# Building an antibody against a peptidase, step by step

The target is a peptidase, and the sequence shown may be only one domain of it.

Target sequence: MIKSFGHRALKRLYEQDDGSRLPQDMVPRIAAILAALDSAGSPQDLDRPSLRLHPLKGKRQGKWAVTVRANWRITFSMSDGNAFDVDFEDYH

Starting antibody Fv, with heavy (H:) and light (L:) chains each numbered sequentially from 1: VH: QVQLVQSGAEVKKPGASVKLSCKASGYTRKNYYIHWVRQAPGQSLEWLGWIAMKKDKTQYSQKFQDRVTITRDTSARTSYMELSSLRSGDTAVYFCAREIRIGIPRGIDYWGKGTLVTVSS VL: DIQMTQSPDSLAVSLGERATINCKSSQSLYSPELGIIFLAWYQQKPGQPPKVLIYWADFRFSGVPDRFSASGSGTDFTLTISSLQAADVAVYYCHQNYSSTVTFGQGTKVEIK

Predicted complex (target, then binder):
Amino acid sequence: MIKSFGHRALKRLYEQDDGSRLPQDMVPRIAAILAALDSAGSPQDLDRPSLRLHPLKGKRQGKWAVTVRANWRITFSMSDGNAFDVDFEDYH
Amino acid sequence: QVQLVQSGAEVKKPGASVKLSCKASGYTRKNYYIHWVRQAPGQSLEWLGWIAMKKDKTQYSQKFQDRVTITRDTSARTSYMELSSLRSGDTAVYFCAREIRIGIPRGIDYWGKGTLVTVSS
Amino acid sequence: DIQMTQSPDSLAVSLGERATINCKSSQSLYSPELGIIFLAWYQQKPGQPPKVLIYWADFRFSGVPDRFSASGSGTDFTLTISSLQAADVAVYYCHQNYSSTVTFGQGTKVEIK
């Protein structure tokens, strides 16, 4: 399950199936990533080529990132089969 | 934890109708659909339809659309399935089953224990 | 409606050996837009309701043992049990949810030889 969010629009999509606060062309892809996180037992369950799963380093050590599109990422941490601090970020 | 509590077994005569209930225990903030799926003794799974529990959407199998009605009571977290014009071929276990919907279909993640409906003369 | 055809109808496999189940759809279940194949696999043991194993053709649901794996493309799909255990004796169903109207395959019975 996803237990916490760093992004209110992601929480709205996850809980209410309402993507109106997100970029509309990315909503289906974001929804797919959230659905995969919801059922994942570990970060490795998202280890797919199109997602480009990778661990974050330095001050963000212990977090992971997957690619939504272009420079846009979903970042998260996982513990005991649950996802935490799920966020939606633009990397430049 | 989710549980889907289904109503008790039914014995019906041909030509009658049956209305089955399926109550979801436990709260979830996530949107979900309830599917109705039946299985005749020794046979395959056969989908009847689904209803969205938090949106006004329903879909029916083309084979059953003239005889099946799926409804909900959102406050009771209950779905109902009514099958009319019963015939002996409708003897089956009728499952209700939950699919969490986070924007797109994924799969049916929890199944009730089923309700046996027997249609005999 | 999208027709789902499984093969074989039944198979017997020795304990610890590989079991392979095939499923074919009458049309593609692949969304190029999402990069998702809308196919799921279910296990049904005698006297029990079905249980989900796999979604989106090859994503394992949480709590499903890693001896279960799946693959597929477009219209042809495979469920594999890498080392059959006694607990894996069941009927296995494929299921498409590409269309708003859902269909199941006819099932494949797996037994111990």

Nothing here is measured: the structures are modelled, and the effect of each replacement is inferred from how a structure prediction model scores the interface.

## 1. H:I102→N / H:R106→K / L:S62→E

What happens when two CDR-H3 residues and one in CDR-L2 change together? H:I102 lies against the target's Y14, L34, A35 and D38. H:R106 forms a salt bridge with the target's D38 and hydrogen-bonds to the backbone of A35. L:S62 pairs backbone to backbone with the target's S39.

The variant is expected to bind about as well as the working design, which stays as it is. N102 keeps only Y14, while K106 holds the A35 backbone and reaches S39 but gives up the D38 salt bridge. E62 keeps its backbone pairing. H:R29 now pairs with D38, which may offset some of the loss.

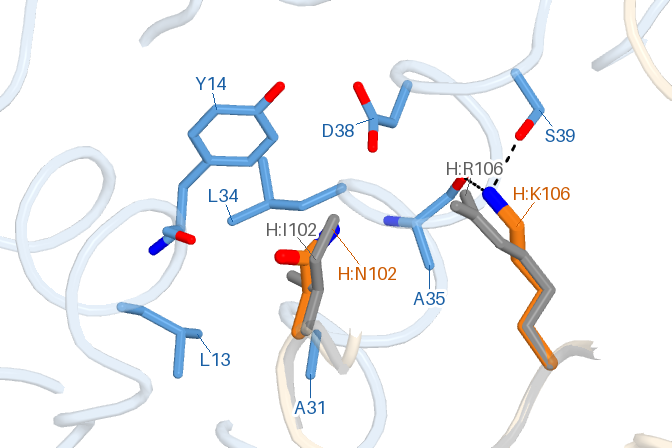
H:I102→N and H:R106→K, with old side chains gray, new ones orange and the target's L13, Y14, A31, L34, A35, D38 and S39 blue. These views use one predicted model apiece and draw its polar contacts as dashes; some don't hold up in repeat predictions, and the text doesn't count them.

## 2. L:F59→W

Can a larger aromatic ring do more in CDR-L2? L:F59 rests on the target's R48.

With this single replacement, the design is expected to be a stronger binder, and W59 joins the working design. The tryptophan still covers R48 and now also meets A36, probably because its larger ring spans more surface. In CDR-H1, H:R29 moves onto the target's Y14, and H:N31 hydrogen-bonds to the Y14 backbone.

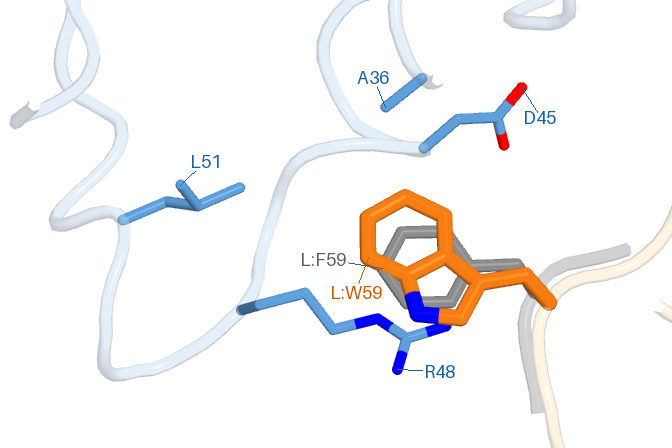
L:F59→W beside the target's A36, D45, R48 and L51.

## 3. H:N31→L / L:L34→W / L:D58→E

Does a greasy side chain suit CDR-H1, alongside two light-chain changes? The side chain of H:N31 hydrogen-bonds to the backbone of the target's Y14 and lies along E15, Q16 and D17. L:L34, in CDR-L1, covers P28. L:D58, in CDR-L2, forms a salt bridge with R48 and a hydrogen bond through its own backbone.

This combination is expected to be a weaker binder, so none of it is kept. L31 still lies on Q16 and D17 but loses the hydrogen bond, which a leucine side chain cannot make; that may contribute. W34 remains on P28, and E58 keeps the salt bridge without the backbone bond.

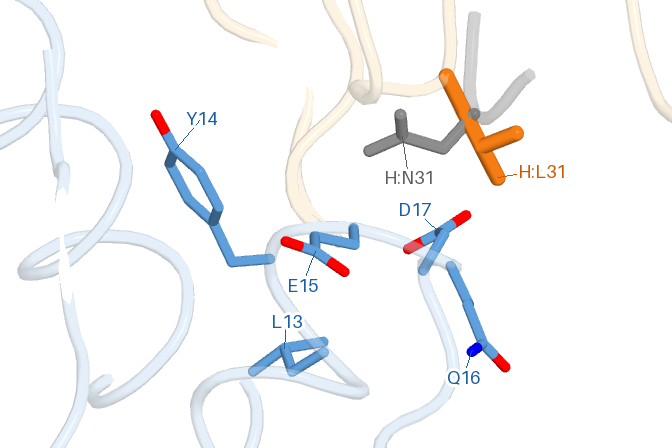
H:N31→L beside the target's L13, Y14, E15, Q16 and D17.

## 4. H:K57→E / H:D109→N / L:I37→T

Do residues away from the contact surface matter? H:K57 in CDR-H2, H:D109 in CDR-H3 and L:I37 in CDR-L1 have no steady contact with the target.

The working design is left unchanged, since the variant is expected to be a weaker binder. The new residues touch nothing either, yet H:N31 loses its bond to the Y14 backbone and L:Y55 loses its bond to S39. The contacts don't show which replacement is responsible.

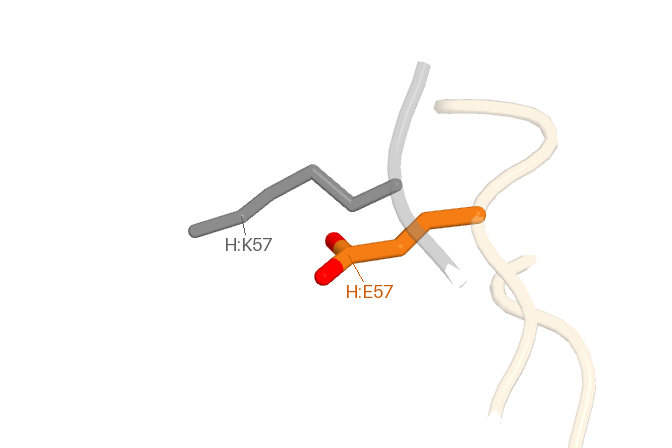
H:K57→E, with no target residue close enough to be drawn.

## 5. H:R101→L / H:I102→A / L:L34→M

How much side chain does the tip of CDR-H3 need? H:I102 covers the target's Y14, L34, A35 and D38, its neighbor H:R101 only grazes D17, and L:L34 sits on P28.

A much weaker binder is expected here, and the replacements are dropped. A102 reaches only A35, L101 has no steady contact, and M34 stays on P28. Alanine is probably too small to cover the patch that isoleucine fills, though the other changes may share the blame.

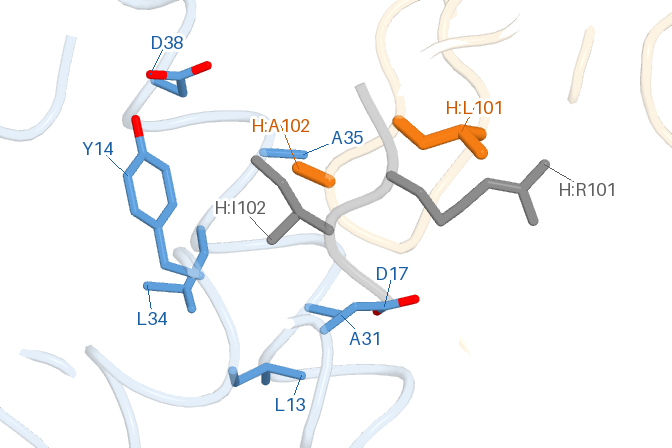
H:I102→A and H:R101→L beside the target's L13, Y14, D17, A31, L34, A35 and D38.

## 6. H:R29→W / H:R106→N / L:W56→M

Can three anchoring residues change at once? H:R29 stacks on the target's Y14 and bonds to its backbone, H:R106 pairs with D38, and L:W56, in CDR-L2, covers A32 and A35.

The model finds no dependable placement for this variant, which is expected to be a much weaker binder; the working design stands. Without a trustworthy pose there are no new contacts to read. The changes do remove two positive charges and a broad aromatic ring, a plausible but untested cause.

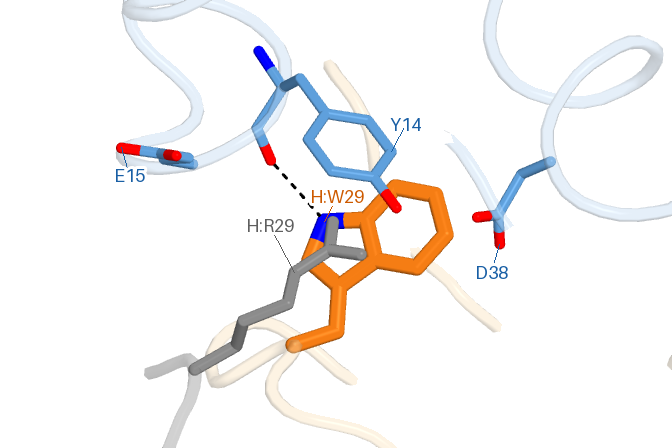
H:R29→W beside the target's Y14, E15 and D38.

## 7. H:I102→L / L:Y55→A / L:S62→H

Is leucine a fair stand-in for isoleucine when two light-chain residues change as well? H:I102 covers Y14, L34, A35 and D38 of the target. L:Y55, a framework residue, hydrogen-bonds to S39, which L:S62 lightly brushes.

The answer is expected to be a much weaker binder, again without a reliable pose, and nothing carries forward. Alanine cannot supply the tyrosine's side-chain hydrogen bond, but the step cannot say which replacement does the harm.

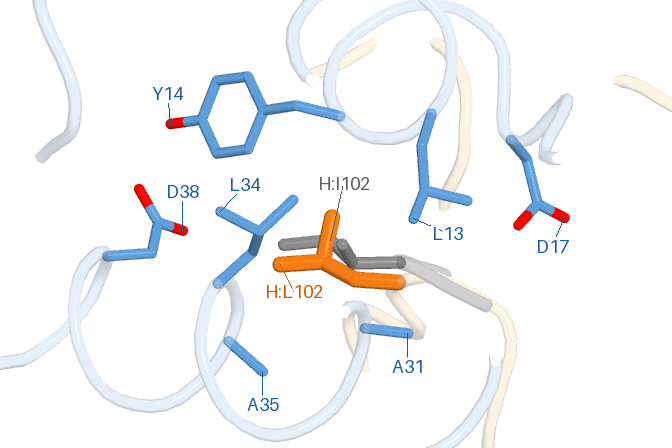
H:I102→L beside the target's L13, Y14, D17, A31, L34, A35 and D38.

## 8. H:N31→D / H:R106→N / L:D58→E

What does an acid do in CDR-H1? H:N31 bonds to the Y14 backbone and lies along the target's E15, Q16 and D17. H:R106 pairs with D38, and L:D58 with R48.

Expected to be a much weaker binder, the variant is set aside. D31, N106 and E58 all make only faint contact. A negative charge beside the target's E15 and D17 is likely to be repelled, while N106 has no charge with which to pair with D38.

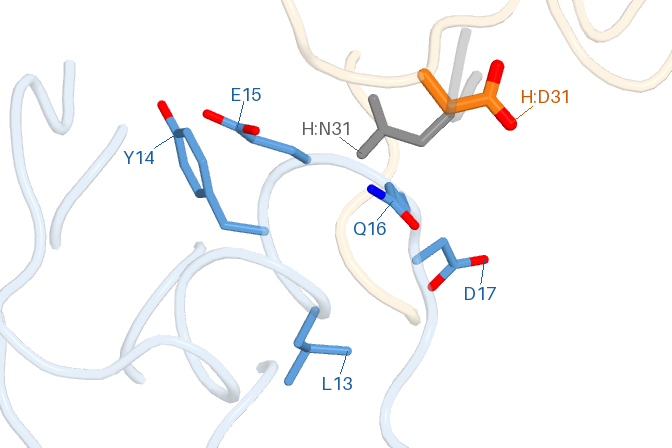
H:N31→D beside the target's L13, Y14, E15, Q16 and D17.

## 9. H:K57→D / H:I104→G / L:W59→F

What if L:59 returns to phenylalanine while two heavy-chain residues change? L:W59 covers the target's A36 and R48, H:I104 in CDR-H3 rests on A32, and H:K57 has no steady contact.

This is expected to be a weaker binder, so W59 stays in the working design. F59 still meets A36 and R48, but G104, with no side chain, leaves A32, and H:K55 loses its salt bridge with D17. The shares of blame remain unclear.

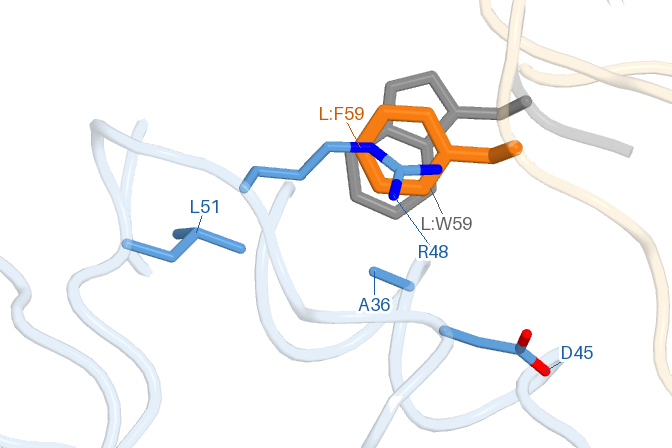
L:W59→F beside the target's A36, D45, R48 and L51.

## 10. H:R29→K / H:I102→L / H:R106→K

Are close chemical relatives good enough? H:R29 bonds to the Y14 backbone and stacks on that ring, H:I102 covers Y14, L34, A35 and D38, and H:R106 pairs with the target's D38.

Together they are expected to make a weaker binder, and the originals remain. K29 leaves Y14 for E15 and comes near K11, whose like charge is probably unfavorable. L102 loses L34, and K106 trades the D38 salt bridge for a bond to S39.

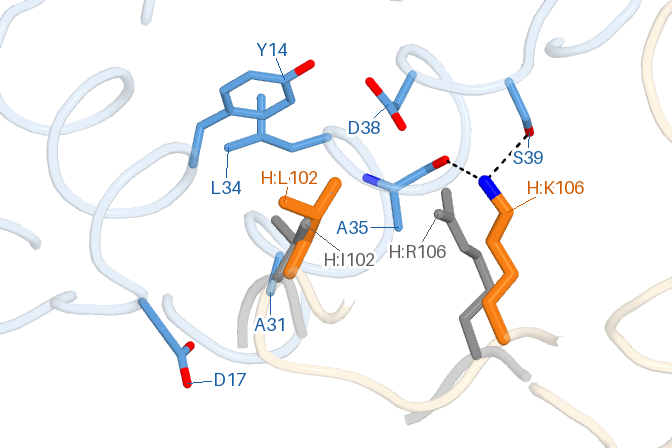
H:I102→L and H:R106→K beside the target's Y14, D17, A31, L34, A35, D38 and S39.

## 11. H:R29→I / H:N31→R / L:L34→M

Can the arginine of CDR-H1 move along the loop? H:R29 and H:N31 both bond to the backbone of the target's Y14, while L:L34 covers P28.

The rearranged loop is expected to be a much weaker binder and is not adopted. R31 does take up Y14, but I29 touches nothing steadily, and H:K55 loses its salt bridge with D17. Isoleucine's side chain cannot hydrogen-bond, which may explain part of the loss. M34 stays on P28.

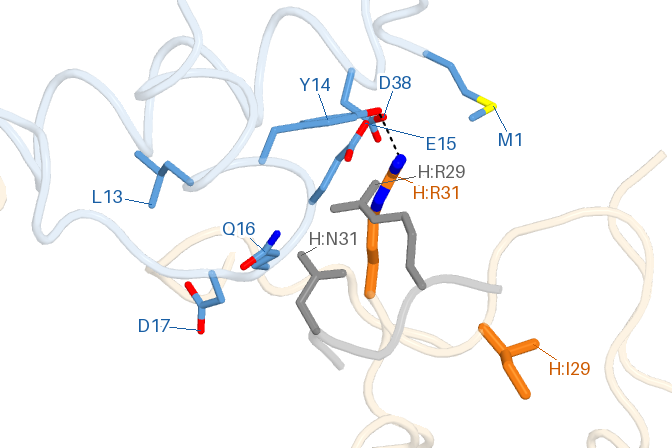
H:N31→R and H:R29→I beside the target's M1, L13, Y14, E15, Q16, D17 and D38.

## 12. H:R106→N / L:Y55→R / L:D58→V

Do the charged pairs at H:106 and L:58 matter? H:R106 pairs with the target's D38, L:D58 with R48, and L:Y55 hydrogen-bonds to S39.

Replacing all three is expected to give a much weaker binder, and the working design is retained. N106 barely reaches A35. V58 lies on R48 but, being uncharged, cannot form the salt bridge, a likely part of the cost. R55 keeps the bond to S39.

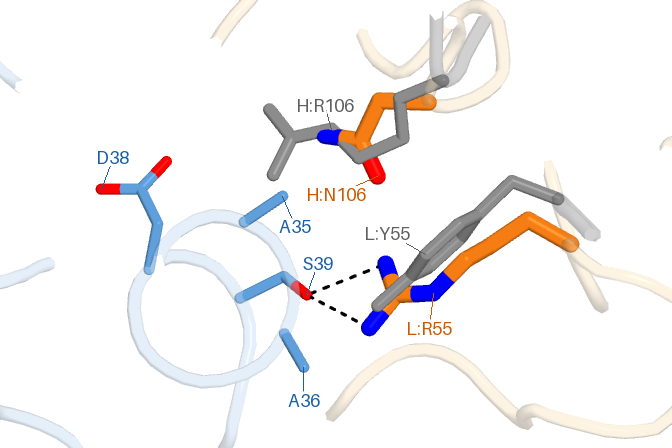
L:Y55→R and H:R106→N beside the target's A35, A36, D38 and S39.

## 13. H:I102→T / H:G103→K / H:I104→L

What if the middle of CDR-H3 is rewritten? H:I102 covers Y14, L34, A35 and D38, H:G103 bonds to the target's D17 through its backbone, and H:I104 rests on A32.

No dependable pose emerges, a much weaker binder is expected, and the loop stays as it was. Threonine is more polar than isoleucine and may suit the greasy patch less well, but the contacts of the new residues cannot be judged.

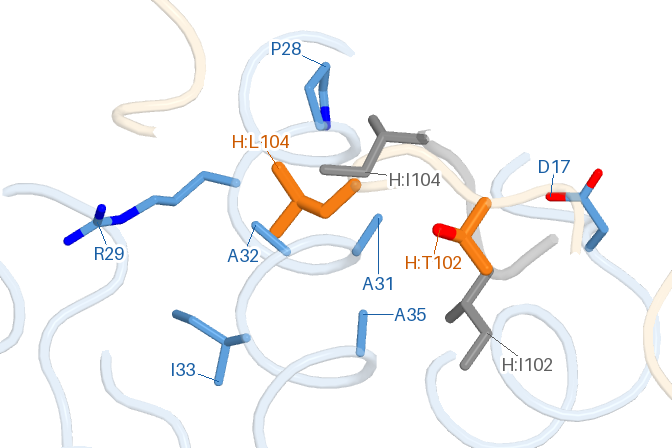
H:I102→T and H:I104→L, laid onto the earlier design's pose, with the target's D17, P28, R29, A31, A32, I33 and A35.

## 14. H:K54→N / H:I102→L / H:G103→Q

Can H:103 carry a side chain? H:G103 has none, and bonds to D17 through its backbone. H:K54, in CDR-H2, lies on the target's Q16, and H:I102 covers Y14, L34, A35 and D38.

No clear change in binding is expected, so the working design is not updated. Q103 keeps the backbone bond and adds contact with L13, V27 and A31; L102 also reaches L13 and A31. Against that, H:R106 loses its salt bridge with D38, so gains and losses may roughly cancel.

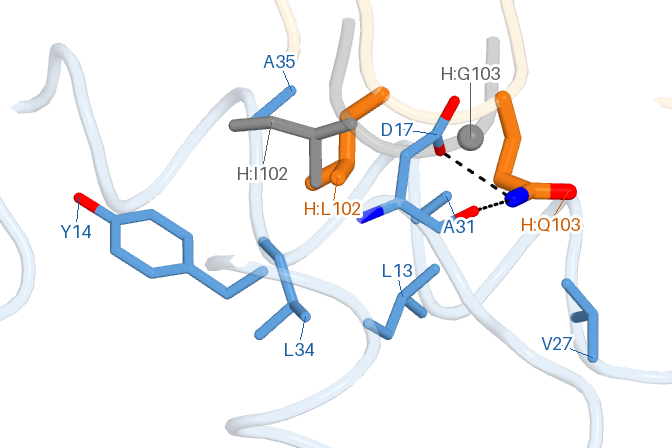
H:I102→L and H:G103→Q beside the target's L13, Y14, D17, V27, A31, L34 and A35.

## 15. H:G103→L / H:G107→I / L:E33→Y

And if the side chains added are greasy or aromatic? H:G103 bonds to D17 through its backbone. H:G107, also in CDR-H3, and L:E33, in CDR-L1, have no steady contact with the target.

This variant is expected to be a much stronger binder, and all three replacements enter the working design. The antibody shifts on the target: L103 meets L13 and D17, I107 meets A35, and Y33 meets P28, while H:Y27 gains a hydrogen bond to D38. Added nonpolar contact is the likely reason, though the share of each replacement is unknown.

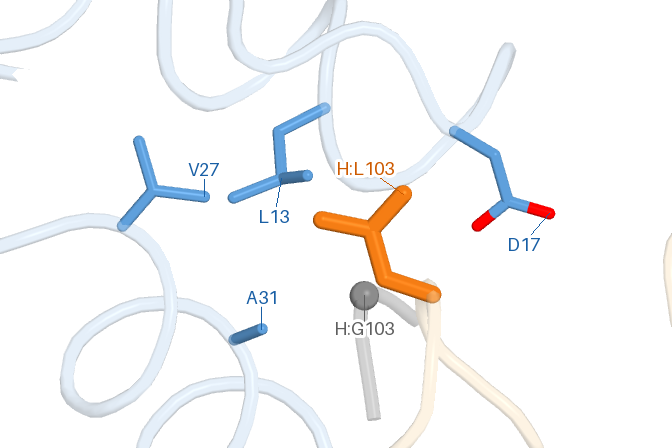
H:G103→L beside the target's L13, D17, V27 and A31.

## 16. L:I37→T

Does L:I37, in CDR-L1, matter by itself? It has no steady contact with the target.

Hardly, it seems: binding is expected to be about the same, and isoleucine stays. T37 touches nothing either, which fits the result. The loss in step 4 therefore probably owes more to its heavy-chain replacements, although the working design has changed since then.

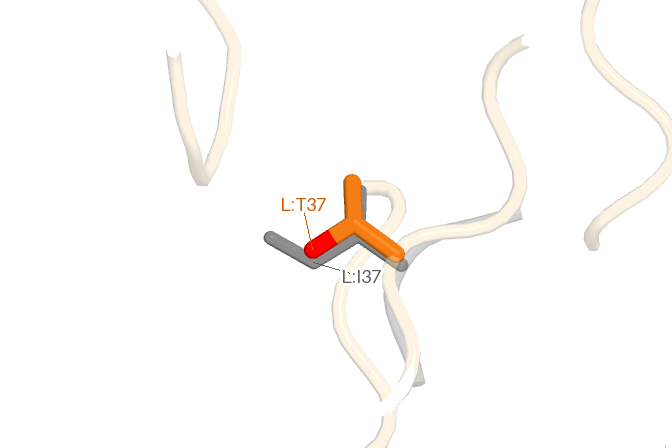
L:I37→T, with no target residue close enough to be drawn.

## 17. L:I36→F / L:Y55→R / L:S62→I

How does the light chain take larger side chains in its new position? L:S62 now hydrogen-bonds to the target's D45 and the backbone of G41. L:I36, in CDR-L1, and L:Y55 only graze A32 and A36.

A much weaker binder is expected, and the working design keeps its light chain. F36 settles on A32 and R55 bonds to S39, but I62 merely rests on G41. Its side chain cannot hydrogen-bond, a probable part of the loss.

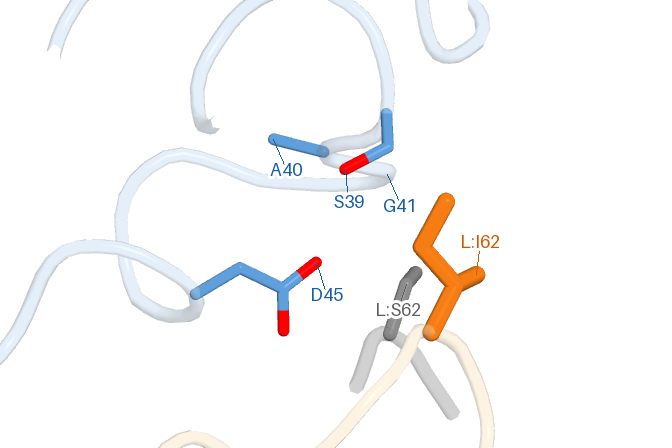
L:S62→I beside the target's S39, A40, G41 and D45.

## 18. H:I104→E / H:P105→V / H:I108→V

Is there room for change in the rest of CDR-H3? After the shift, H:I104 and H:I108 have no steady contact with the target, while H:P105 lies on A31 and A32.

The trio is expected to be a stronger binder and is carried forward. V105 covers the same alanines, and E104 and V108 still touch nothing. H:K54 gains a bond to the E15 backbone, but the contacts don't fully explain the improvement.

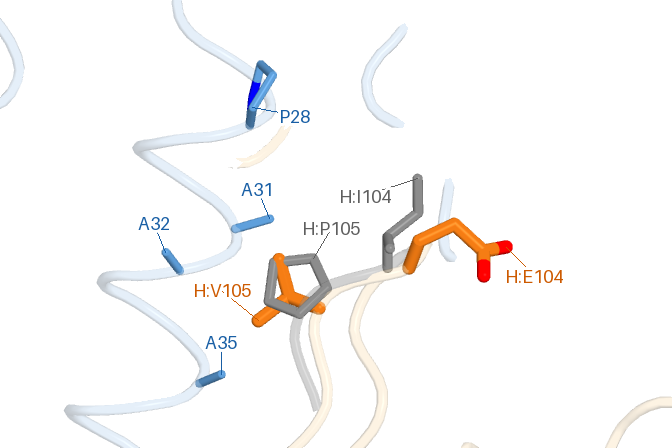
H:P105→V and H:I104→E beside the target's P28, A31, A32 and A35.

## What this target wants from a binder

The design left by step 18 is the best overall, and is expected to be a much stronger binder than the starting antibody.

Final antibody Fv: VH: QVQLVQSGAEVKKPGASVKLSCKASGYTRKNYYIHWVRQAPGQSLEWLGWIAMKKDKTQYSQKFQDRVTITRDTSARTSYMELSSLRSGDTAVYFCAREIRILEVRIVDYWGKGTLVTVSS VL: DIQMTQSPDSLAVSLGERATINCKSSQSLYSPYLGIIFLAWYQQKPGQPPKVLIYWADWRFSGVPDRFSASGSGTDFTLTISSLQAADVAVYYCHQNYSSTVTFGQGTKVEIK

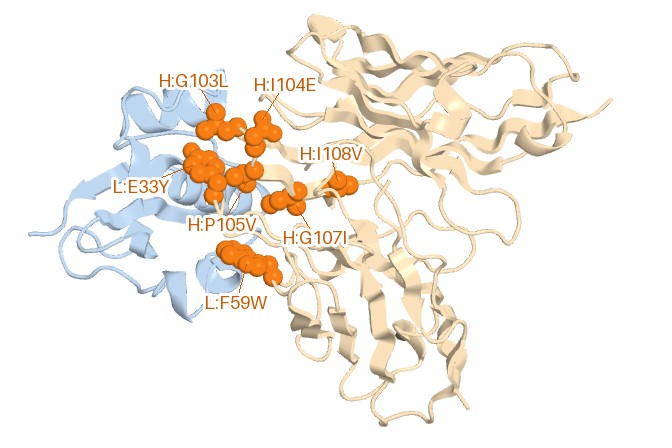
The whole final complex, with the target pale blue, the binder pale orange and the side chains that differ from the start shown as orange spheres.

The predictions favor a greasy CDR-H3 over the target's L13, Y14, A31, L34 and A35. Isoleucine at H:102 is the safest choice: alanine and threonine appear only in much weaker combinations, while leucine and asparagine each break even at best. Leucine at H:103 and isoleucine at H:107 arrive with the largest gain, shared with tyrosine at L:33, which covers P28.

On the light chain, tryptophan at L:59 has the clearest support, having been tested alone; it covers A36 and R48. Aspartate at L:58 pairs with R48, and both glutamate and valine there coincide with losses. At L:62, a small polar serine suits G41 and D45; histidine and isoleucine appear only in much weaker variants, though glutamate broke even before the shift.

In CDR-H1, arginine at H:29 suits Y14, and lysine, tryptophan and isoleucine all accompany losses. H:K55 suits the acidic D17, though no step replaces it. The predictions advise against adding acids near E15 and D17, or trimming the side chains that cover the greasy patch. Most of these lessons come from grouped replacements, so they are leads to test one at a time.